The starting design was a nanobody that sat against a mostly helical patch of RuvC, the crossover junction endodeoxyribonuclease from Anaplasmataceae, touching it with all three CDR loops. Every structure and outcome here was a computed prediction, untested by experiment.

The target's sequence was: MNVIGLDPGLNHTGWGILSIEKDIKLIGNGVIKTNNKETPGQRLNKIHKELINILNSYQINSASMEEVFINKNPRSSISLCYARGVLLLTLNAMNIQVFEYSSNYVKKSITGNGHAKKEQVHFMVEKILNVEFKGTYDISDAIAVALCHAYSKNNF

The nanobody, numbered straight along its chain rather than by an antibody scheme, began as: ELQLVESGGGLVQAGGSLTVSCAASGDTSGIVGMGWSRQAPGKERELVAEIFLIGIIKYADTVKGRFTISRDNAKNTLYLQMNSLKPEDTAMYYCAALTLEGDEFYEHWGQGTQVTVSG

The two are predicted to dock like this:
């Protein structure tokens, strides 16, 4: 069984894929990047196309994302919702069910602390999967929600 | 503060089975993972099995299929069931815990329990 975790963003959409058999394995990961000099429609289309390629390459059974809160900064919230909308549309078009988890729930499942810092979540993801991610948290955030999804008692 | 005490080691014939235990006491609230490592004479300490707070379990390739790690959260006790034992499994077996305390991670170790496989 293969599950994908997604960290939506118009500039950077992180993704990570876990194979869940007797052992858990990270079988793919990456970041979908878009060019800010392109129109919003072109950027969203790129996210759509790249996600389709990923979903076809790994035979995904279910998907996971964090729940979104609309904050007092409407511009950043709108940009996040654009990326999120494309991911939801693409996953539904490929008959992949999407599950959502609060940020606090993901953090608590992994670190025991619902208010853990990104560095602490990143460390635990690397430790659990015995991998090293250099650079940004886009990939580890995506994998964190995938881990939570794969082992949540509420879904399995 | 957090203390780990192993037990259940001993002498066993090749092909036999043995269970080692690790009792955790003191402040156990910060534990995010526990595991077993072993050290044979003249060799480096080797990770054998891990179990994480989220429920993920990992095994070294050398023990996969023969060893089973489990945790009883109510008793704060970690177990390692070892089946189909080989002379190569002879080692001191150490319990370890990873904790998140405030903003920092800490690694805690027990004193070890000896497992000896004859034949």
């Amino acid at each position: 069984m293969n599950v994908i975790g997604l960290d939506p963003g118009l500039n950077h959409t992180g993704w990570g894929i876990l194979s869940i058999e007797k052992d858990i394995k990270l079988i793919g990961n990456g970041v979908i990047k878009t060019n800010n000099k392109e129109t919003p429609g072109q950027r969203l289309n790129k996210i759509h196309k790249e996600l389709i390629n990923i979903l076809n390459s790994y035979q995904i059974n279910s998907a996971s994302m964090e729940e979104v809160f609309i904050n007092k900064n409407p511009r950043s919230s709108i940009s996040l919702c654009y990326a999120r909308g494309v991911l939801l549309l693409t996953l539904n078009a490929m008959n992949i069910q999407v599950f959502e988890y609060s940020s606090n729930y993901v953090k608590k499942s992994i670190t025991g602390n619902g208010h853990a810092k990104k560095e602490q979540v990143h460390f635990m993801v690397e430790k659990i999967l015995n991998v090293e991610f250099k650079g940004t948290y886009d990939i580890s955030d995506a994998i964190a929600v995938a881990l939570c999804h794969a082992y949540s008692k509420n879904n399995f | 503060e957090l203390q780990l005490v192993e037990s259940g080691g001993g002498l066993v014939q090749a092909g036999g089975s043995l269970t080692v235990s690790c009792a955790a006491s003191g402040d156990t609230s910060g534990i995010v993972g526990m595991g077993w490592s072993r050290q044979a004479p003249g060799k480096e300490r080797e990770l054998v099995a891990e179990i994480f707070l989220i429920g993920i379990i990992k095994y070294a390739d050398t023990v996969k299929g023969r060893f089973t790690i489990s945790r009883d959260n109510a008793k704060n006790t970690l177990y390692l069931q070892m089946n189909s034992l080989k002379p190569e499994d002879t080692a001191m077996y150490y319990c370890a815990a990873l904790t998140l305390e405030g903003d920092e991670f800490y690694e805690h170790w027990g004193q070890g329990t000896q497992v000896t496989v004859s034949g």

Its V32, F52, L98 and F105 gathered around the target's M124, while its I54 and I56 lay against neighbouring, largely nonpolar surface. Its K64 and D103 formed salt bridges to the target's D23 and K117, respectively.

The first variant changed the nanobody's F to R at position 52 and F to L at position 105. F52, in CDR2, had rested on the target's M124, K127 and I128, and F105, in CDR3, on its Q120, F123 and M124. When both edits were introduced, the predicted complex was far weaker, with no reliable placement. Losing aromatic packing probably hurt, but neither edit could be blamed alone.

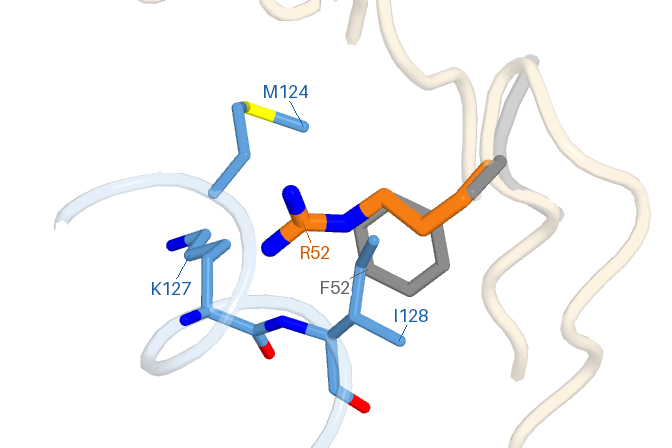
F to R at position 52, overlaid on the earlier pose, with the old side chain gray, the new one orange, and target M124, K127 and I128 blue. The close-ups each come from a single predicted structure, whose polar contacts are dashed; a bond that most other predictions lack is treated as absent in the text.

Next came I to G at position 54, where CDR2 met the target's S109 and L147. In this variant, the modelled interaction was greatly weakened, and its geometry became uncertain. Glycine has no side chain, so it presumably left nonpolar surface uncovered.

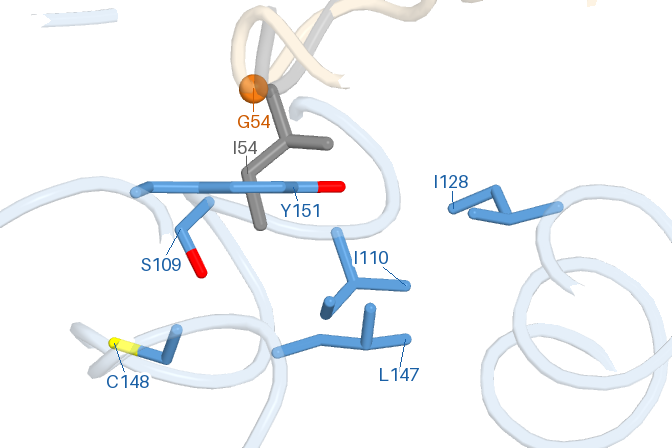
I to G at position 54, near target S109, L147 and Y151.

Another variant paired F to I at position 52 with I to L at position 56. Both CDR2 residues had touched the target's I128, with I56 also reaching its I24 and Y151. Predicted affinity came out far behind the starting design, without a dependable pose. Both replacements were hydrophobic, which suggested that shape mattered too.

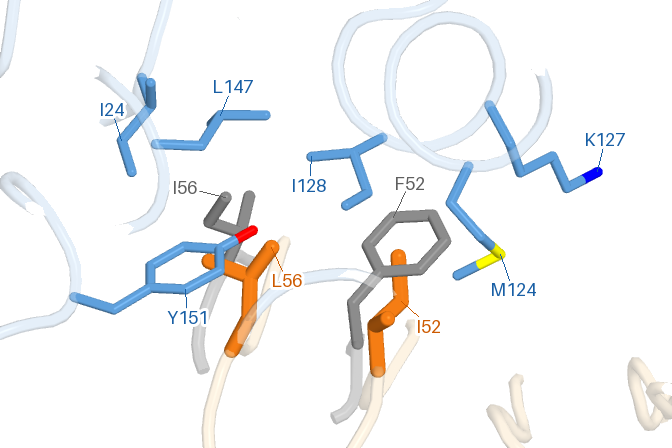
F to I at position 52 and I to L at position 56, around target I24, M124, I128 and Y151.

F to V at position 105 replaced the ring lying on the target's Q120, F123 and M124. With valine in place, the target was predicted to be engaged far worse, and no clear arrangement emerged. Valine was probably too short to span that surface.

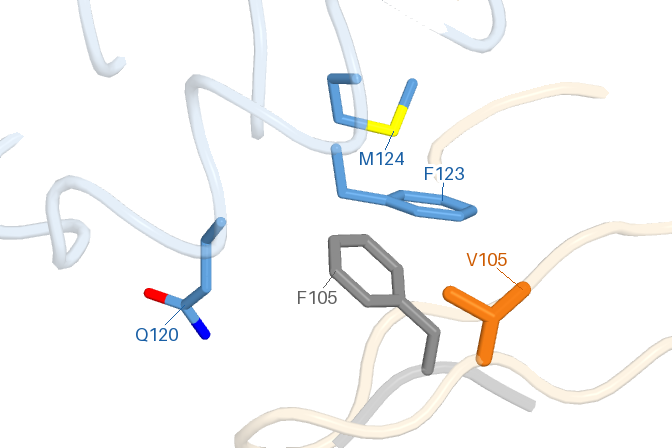
F to V at position 105, facing target Q120, F123 and M124.

K to Y at position 58 changed a CDR2 residue that hydrogen-bonded to the backbone of the target's I128. When tyrosine was introduced, the computed complex was much weaker and its pose doubtful. A rigid ring may have been unable to follow the flexible lysine to that backbone.

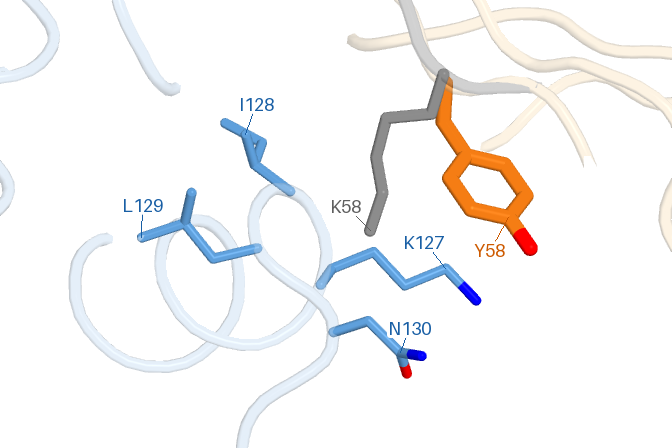
K to Y at position 58, overlaid on the earlier pose near target I128 and N130.

I to W at position 56 altered the contact with the target's I24, I128 and Y151. In this variant, the predicted interaction was sharply weakened, leaving no trustworthy contacts to inspect. Tryptophan was plausibly too bulky for the site.

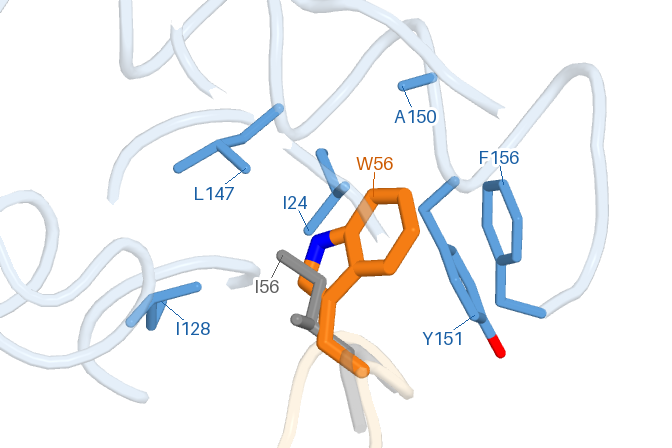
I to W at position 56, among target I24, I128 and Y151.

In CDR1, V to N at position 32 replaced a side chain resting on the target's T111 and M124. Expected affinity came out behind the starting design. Asparagine touched the same residues, so the cost may have come from putting a polar amide against methionine.

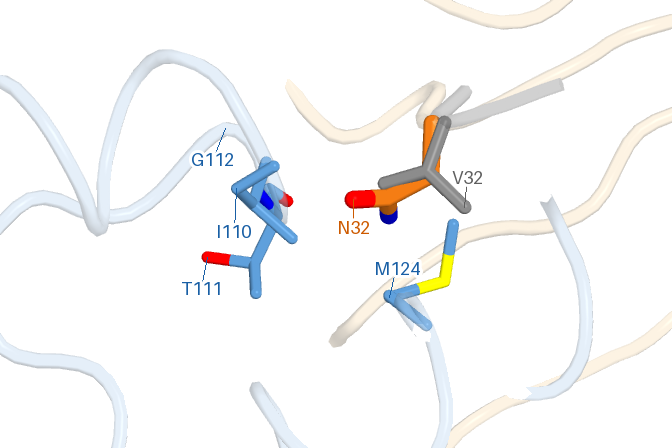
V to N at position 32, beside target T111 and M124.

In CDR3, L to I at position 98 reshaped a residue touching the target's M124 and K127. With isoleucine in place, the target was engaged less well in the model. The new side chain kept K127 but lost M124, perhaps because it branched closer to the backbone.

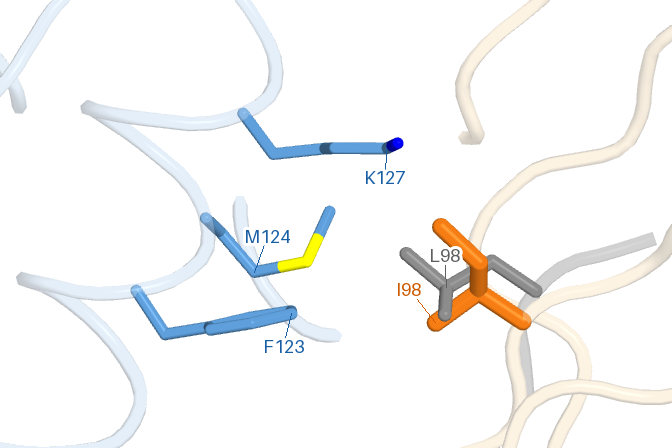
L to I at position 98, near target F123, M124 and K127.

L to I at position 53 involved a CDR2 residue that only grazed the target from K108 to G112. When this edit was introduced, the predicted complex was tighter, making it the best design so far. I53 still just brushed the target, from S109 to G112. Elsewhere, the nanobody's L98 gained the target's F123, while both L98 and F52 lost the target's M124. These shifts did not clearly explain the gain, but I53 was carried forward.

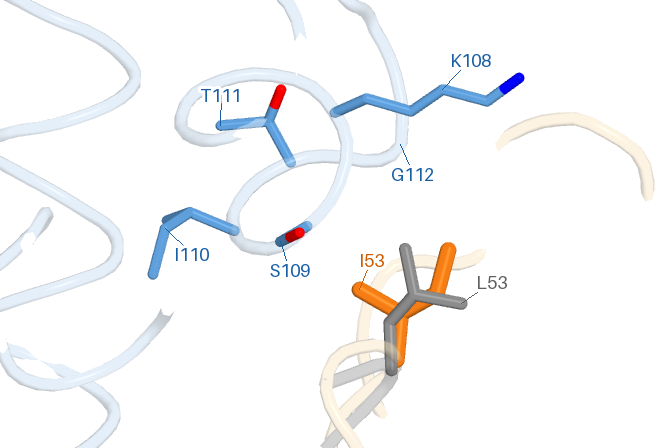
L to I at position 53, alongside target K108 to G112.

G to N at position 30 added a side chain at a CDR1 site with no lasting target contact. In this variant, the computed interaction was weakened relative to the I53 design. Asparagine found no steady partner either, so the contacts offered no explanation.

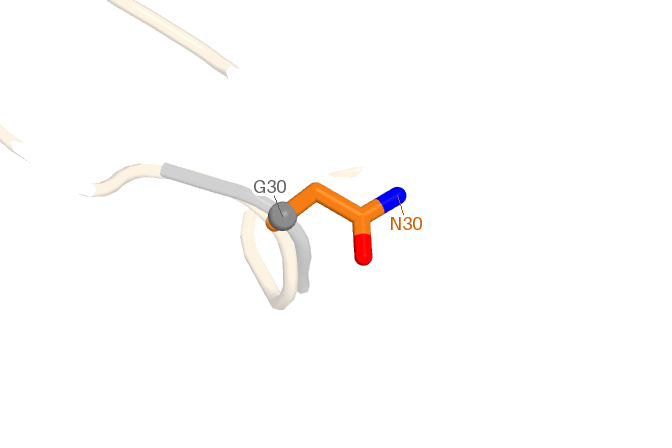
G to N at position 30, with no target residue close enough to show.

F to N at position 105 put an amide where the ring had covered the target's Q120, F123 and M124. Predicted affinity came out behind the best design so far. Asparagine held only F123. Nearby, the nanobody's L100 moved from the target's Q120 to its F123 and M124, and the backbone hydrogen bond to Q120 passed from nanobody D103 to G102. That rearrangement apparently could not replace the ring.

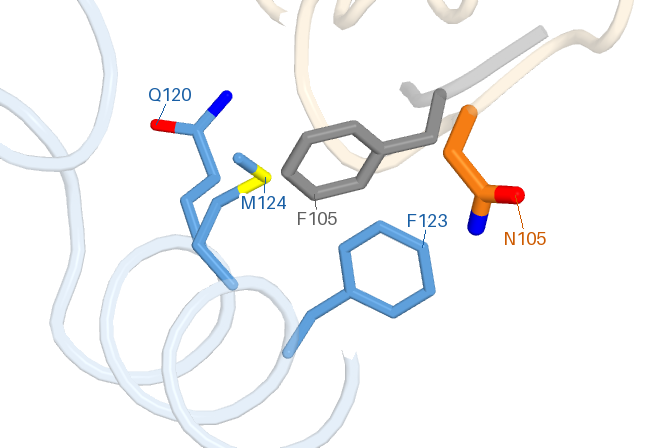
F to N at position 105, facing target Q120, F123 and M124.

I to S at position 54 came together with D to R at position 103. I54 now touched the target's S109, L147 and Y151, while D103, in CDR3, paired with its K117 and made the backbone hydrogen bond to its Q120. With both edits in place, modelled engagement was far worse, and the pose was unresolved. Lost hydrophobic packing, repulsion between arginine and lysine, or both could have been responsible.

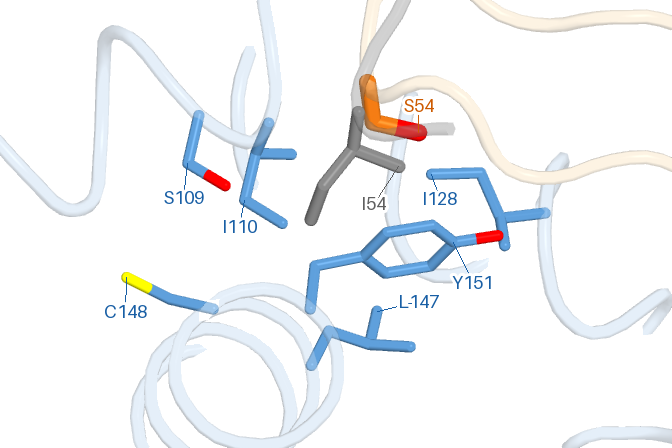
I to S at position 54, near target S109, L147 and Y151.

I to M at position 54 offered a different nonpolar side chain to the target's S109, L147 and Y151. When methionine was introduced, the predicted complex was far weaker and could not be placed with confidence. The site seemed to prefer isoleucine's compact, branched shape.

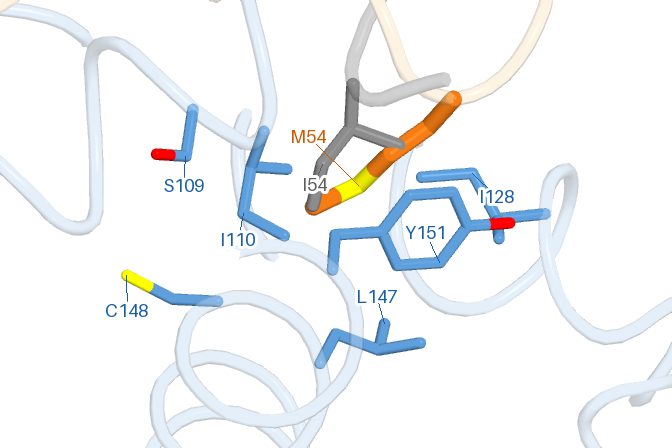
I to M at position 54, near target S109, L147 and Y151.

I to G at position 54 then returned, this time beside I53, removing the side chain that met the target's S109, L147 and Y151. In this variant, the computed interaction was again greatly weakened, with no settled pose. The neighbouring edit had apparently not made that packing dispensable.

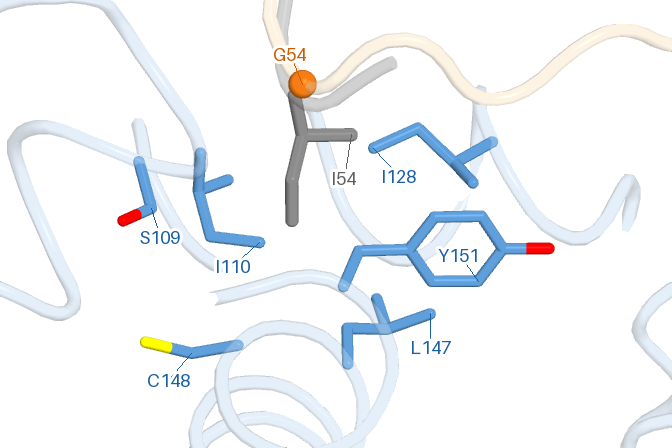
I to G at position 54, overlaid on the earlier pose near target S109, L147 and Y151.

V to P at position 32 revisited the CDR1 contact with the target's T111 and M124. Predicted affinity came out ahead of the best design so far, and P32 was kept along with I53. Proline preserved both contacts. The nanobody's E50 gained a salt bridge to the target's K127, and its F52 and L98 regained the target's M124, although L98 let go of K127. Proline may have steadied the loop while keeping the contact nonpolar.

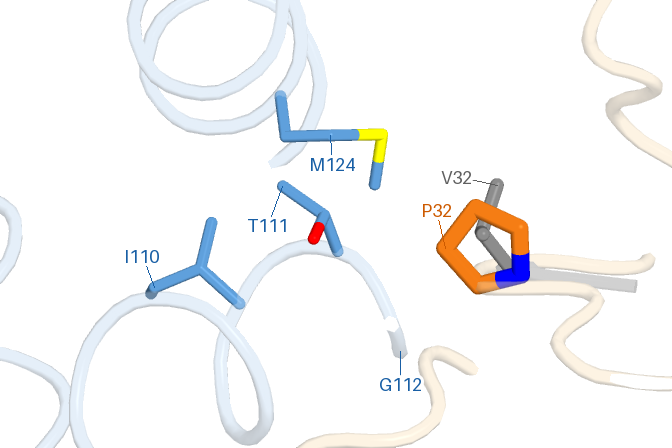
V to P at position 32, beside target T111 and M124.

D to E at position 103 was combined with F to T at position 105. D103 had engaged the target's K117 and Q120, and F105 its Q120, F123 and M124. With these edits in place, the target was predicted to be held far less well than by the P32 design, in no definite orientation. Losing the ring fitted the earlier results at position 105, though the longer acid might also have contributed.

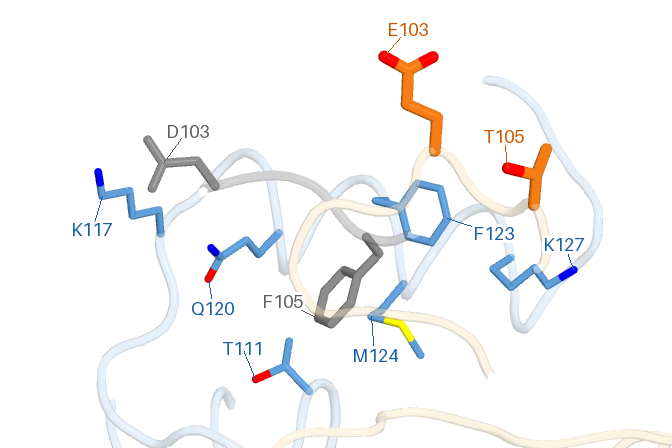
D to E at position 103 and F to T at position 105, overlaid on the earlier pose near target K117, Q120, F123 and M124.

G to N at position 30 then reappeared with G to A at position 33, both in CDR1. By now G30 skimmed the target's T111 and G112, while G33 had no stable contact. When the pair was introduced, the modelled complex was tighter, and both edits were kept. N30 hydrogen-bonded to the backbone of the target's T111 and rested on its G112, while A33 had no steady partner. The nanobody's L98 traded the target's M124 for K127, and its E107 lost a salt bridge to that lysine. Since asparagine had been unfavorable earlier, P32, A33 or both may have positioned it, but neither new edit could take the credit alone.

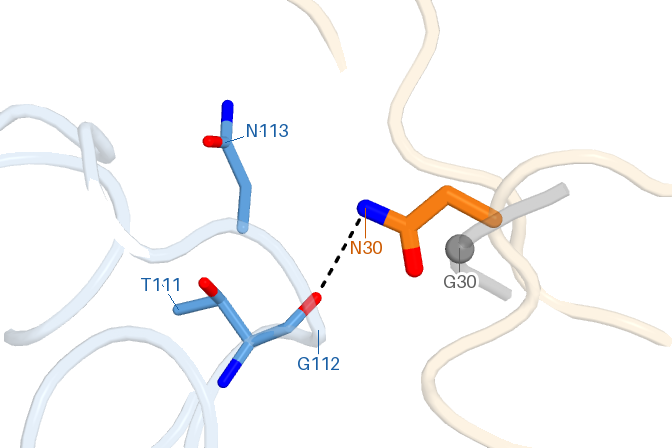
G to N at position 30, near target T111, G112 and N113.

That variant, carrying N30, P32, A33 and I53, was the best overall. It was predicted to bind far better than the start, with a confidently modelled interface.

Its sequence was: ELQLVESGGGLVQAGGSLTVSCAASGDTSNIPAMGWSRQAPGKERELVAEIFIIGIIKYADTVKGRFTISRDNAKNTLYLQMNSLKPEDTAMYYCAALTLEGDEFYEHWGQGTQVTVSG

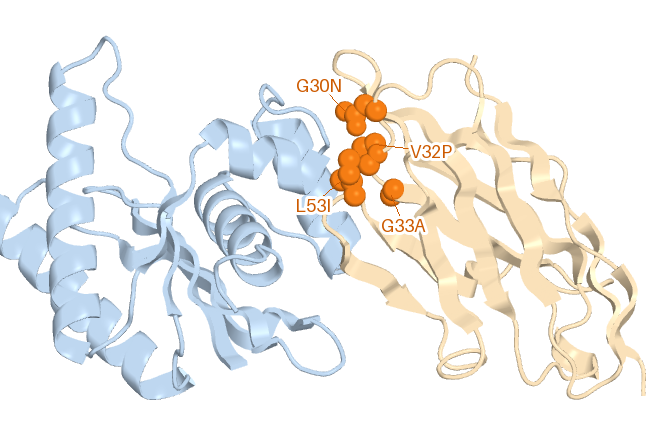
The whole final complex, with the target pale blue, the nanobody pale orange and the changed side chains as orange spheres.

Taken together, the predictions favored a closely fitted hydrophobic core on the binder. That meant phenylalanine at 105 over the target's Q120, F123 and M124, isoleucine at 54 against its L147 and Y151, and isoleucine at 56 against its I24 and I128. The binder's F52 belonged to that core too, although it was never edited alone, and leucine was preferred to isoleucine at 98.

Around the core, the favored design kept lysine at 58 for the target's backbone, and acids at 50 and 103 for the target's K127 and K117. The predicted gains came beside the core, from isoleucine at 53, proline at 32 and, with those present, asparagine at 30 paired with alanine at 33. The predictions argued against shrinking or polarizing the side chains at 54 and 105, putting an amide at 32, placing large rings at 56 or 58, and assuming that one hydrophobic side chain could stand in for another.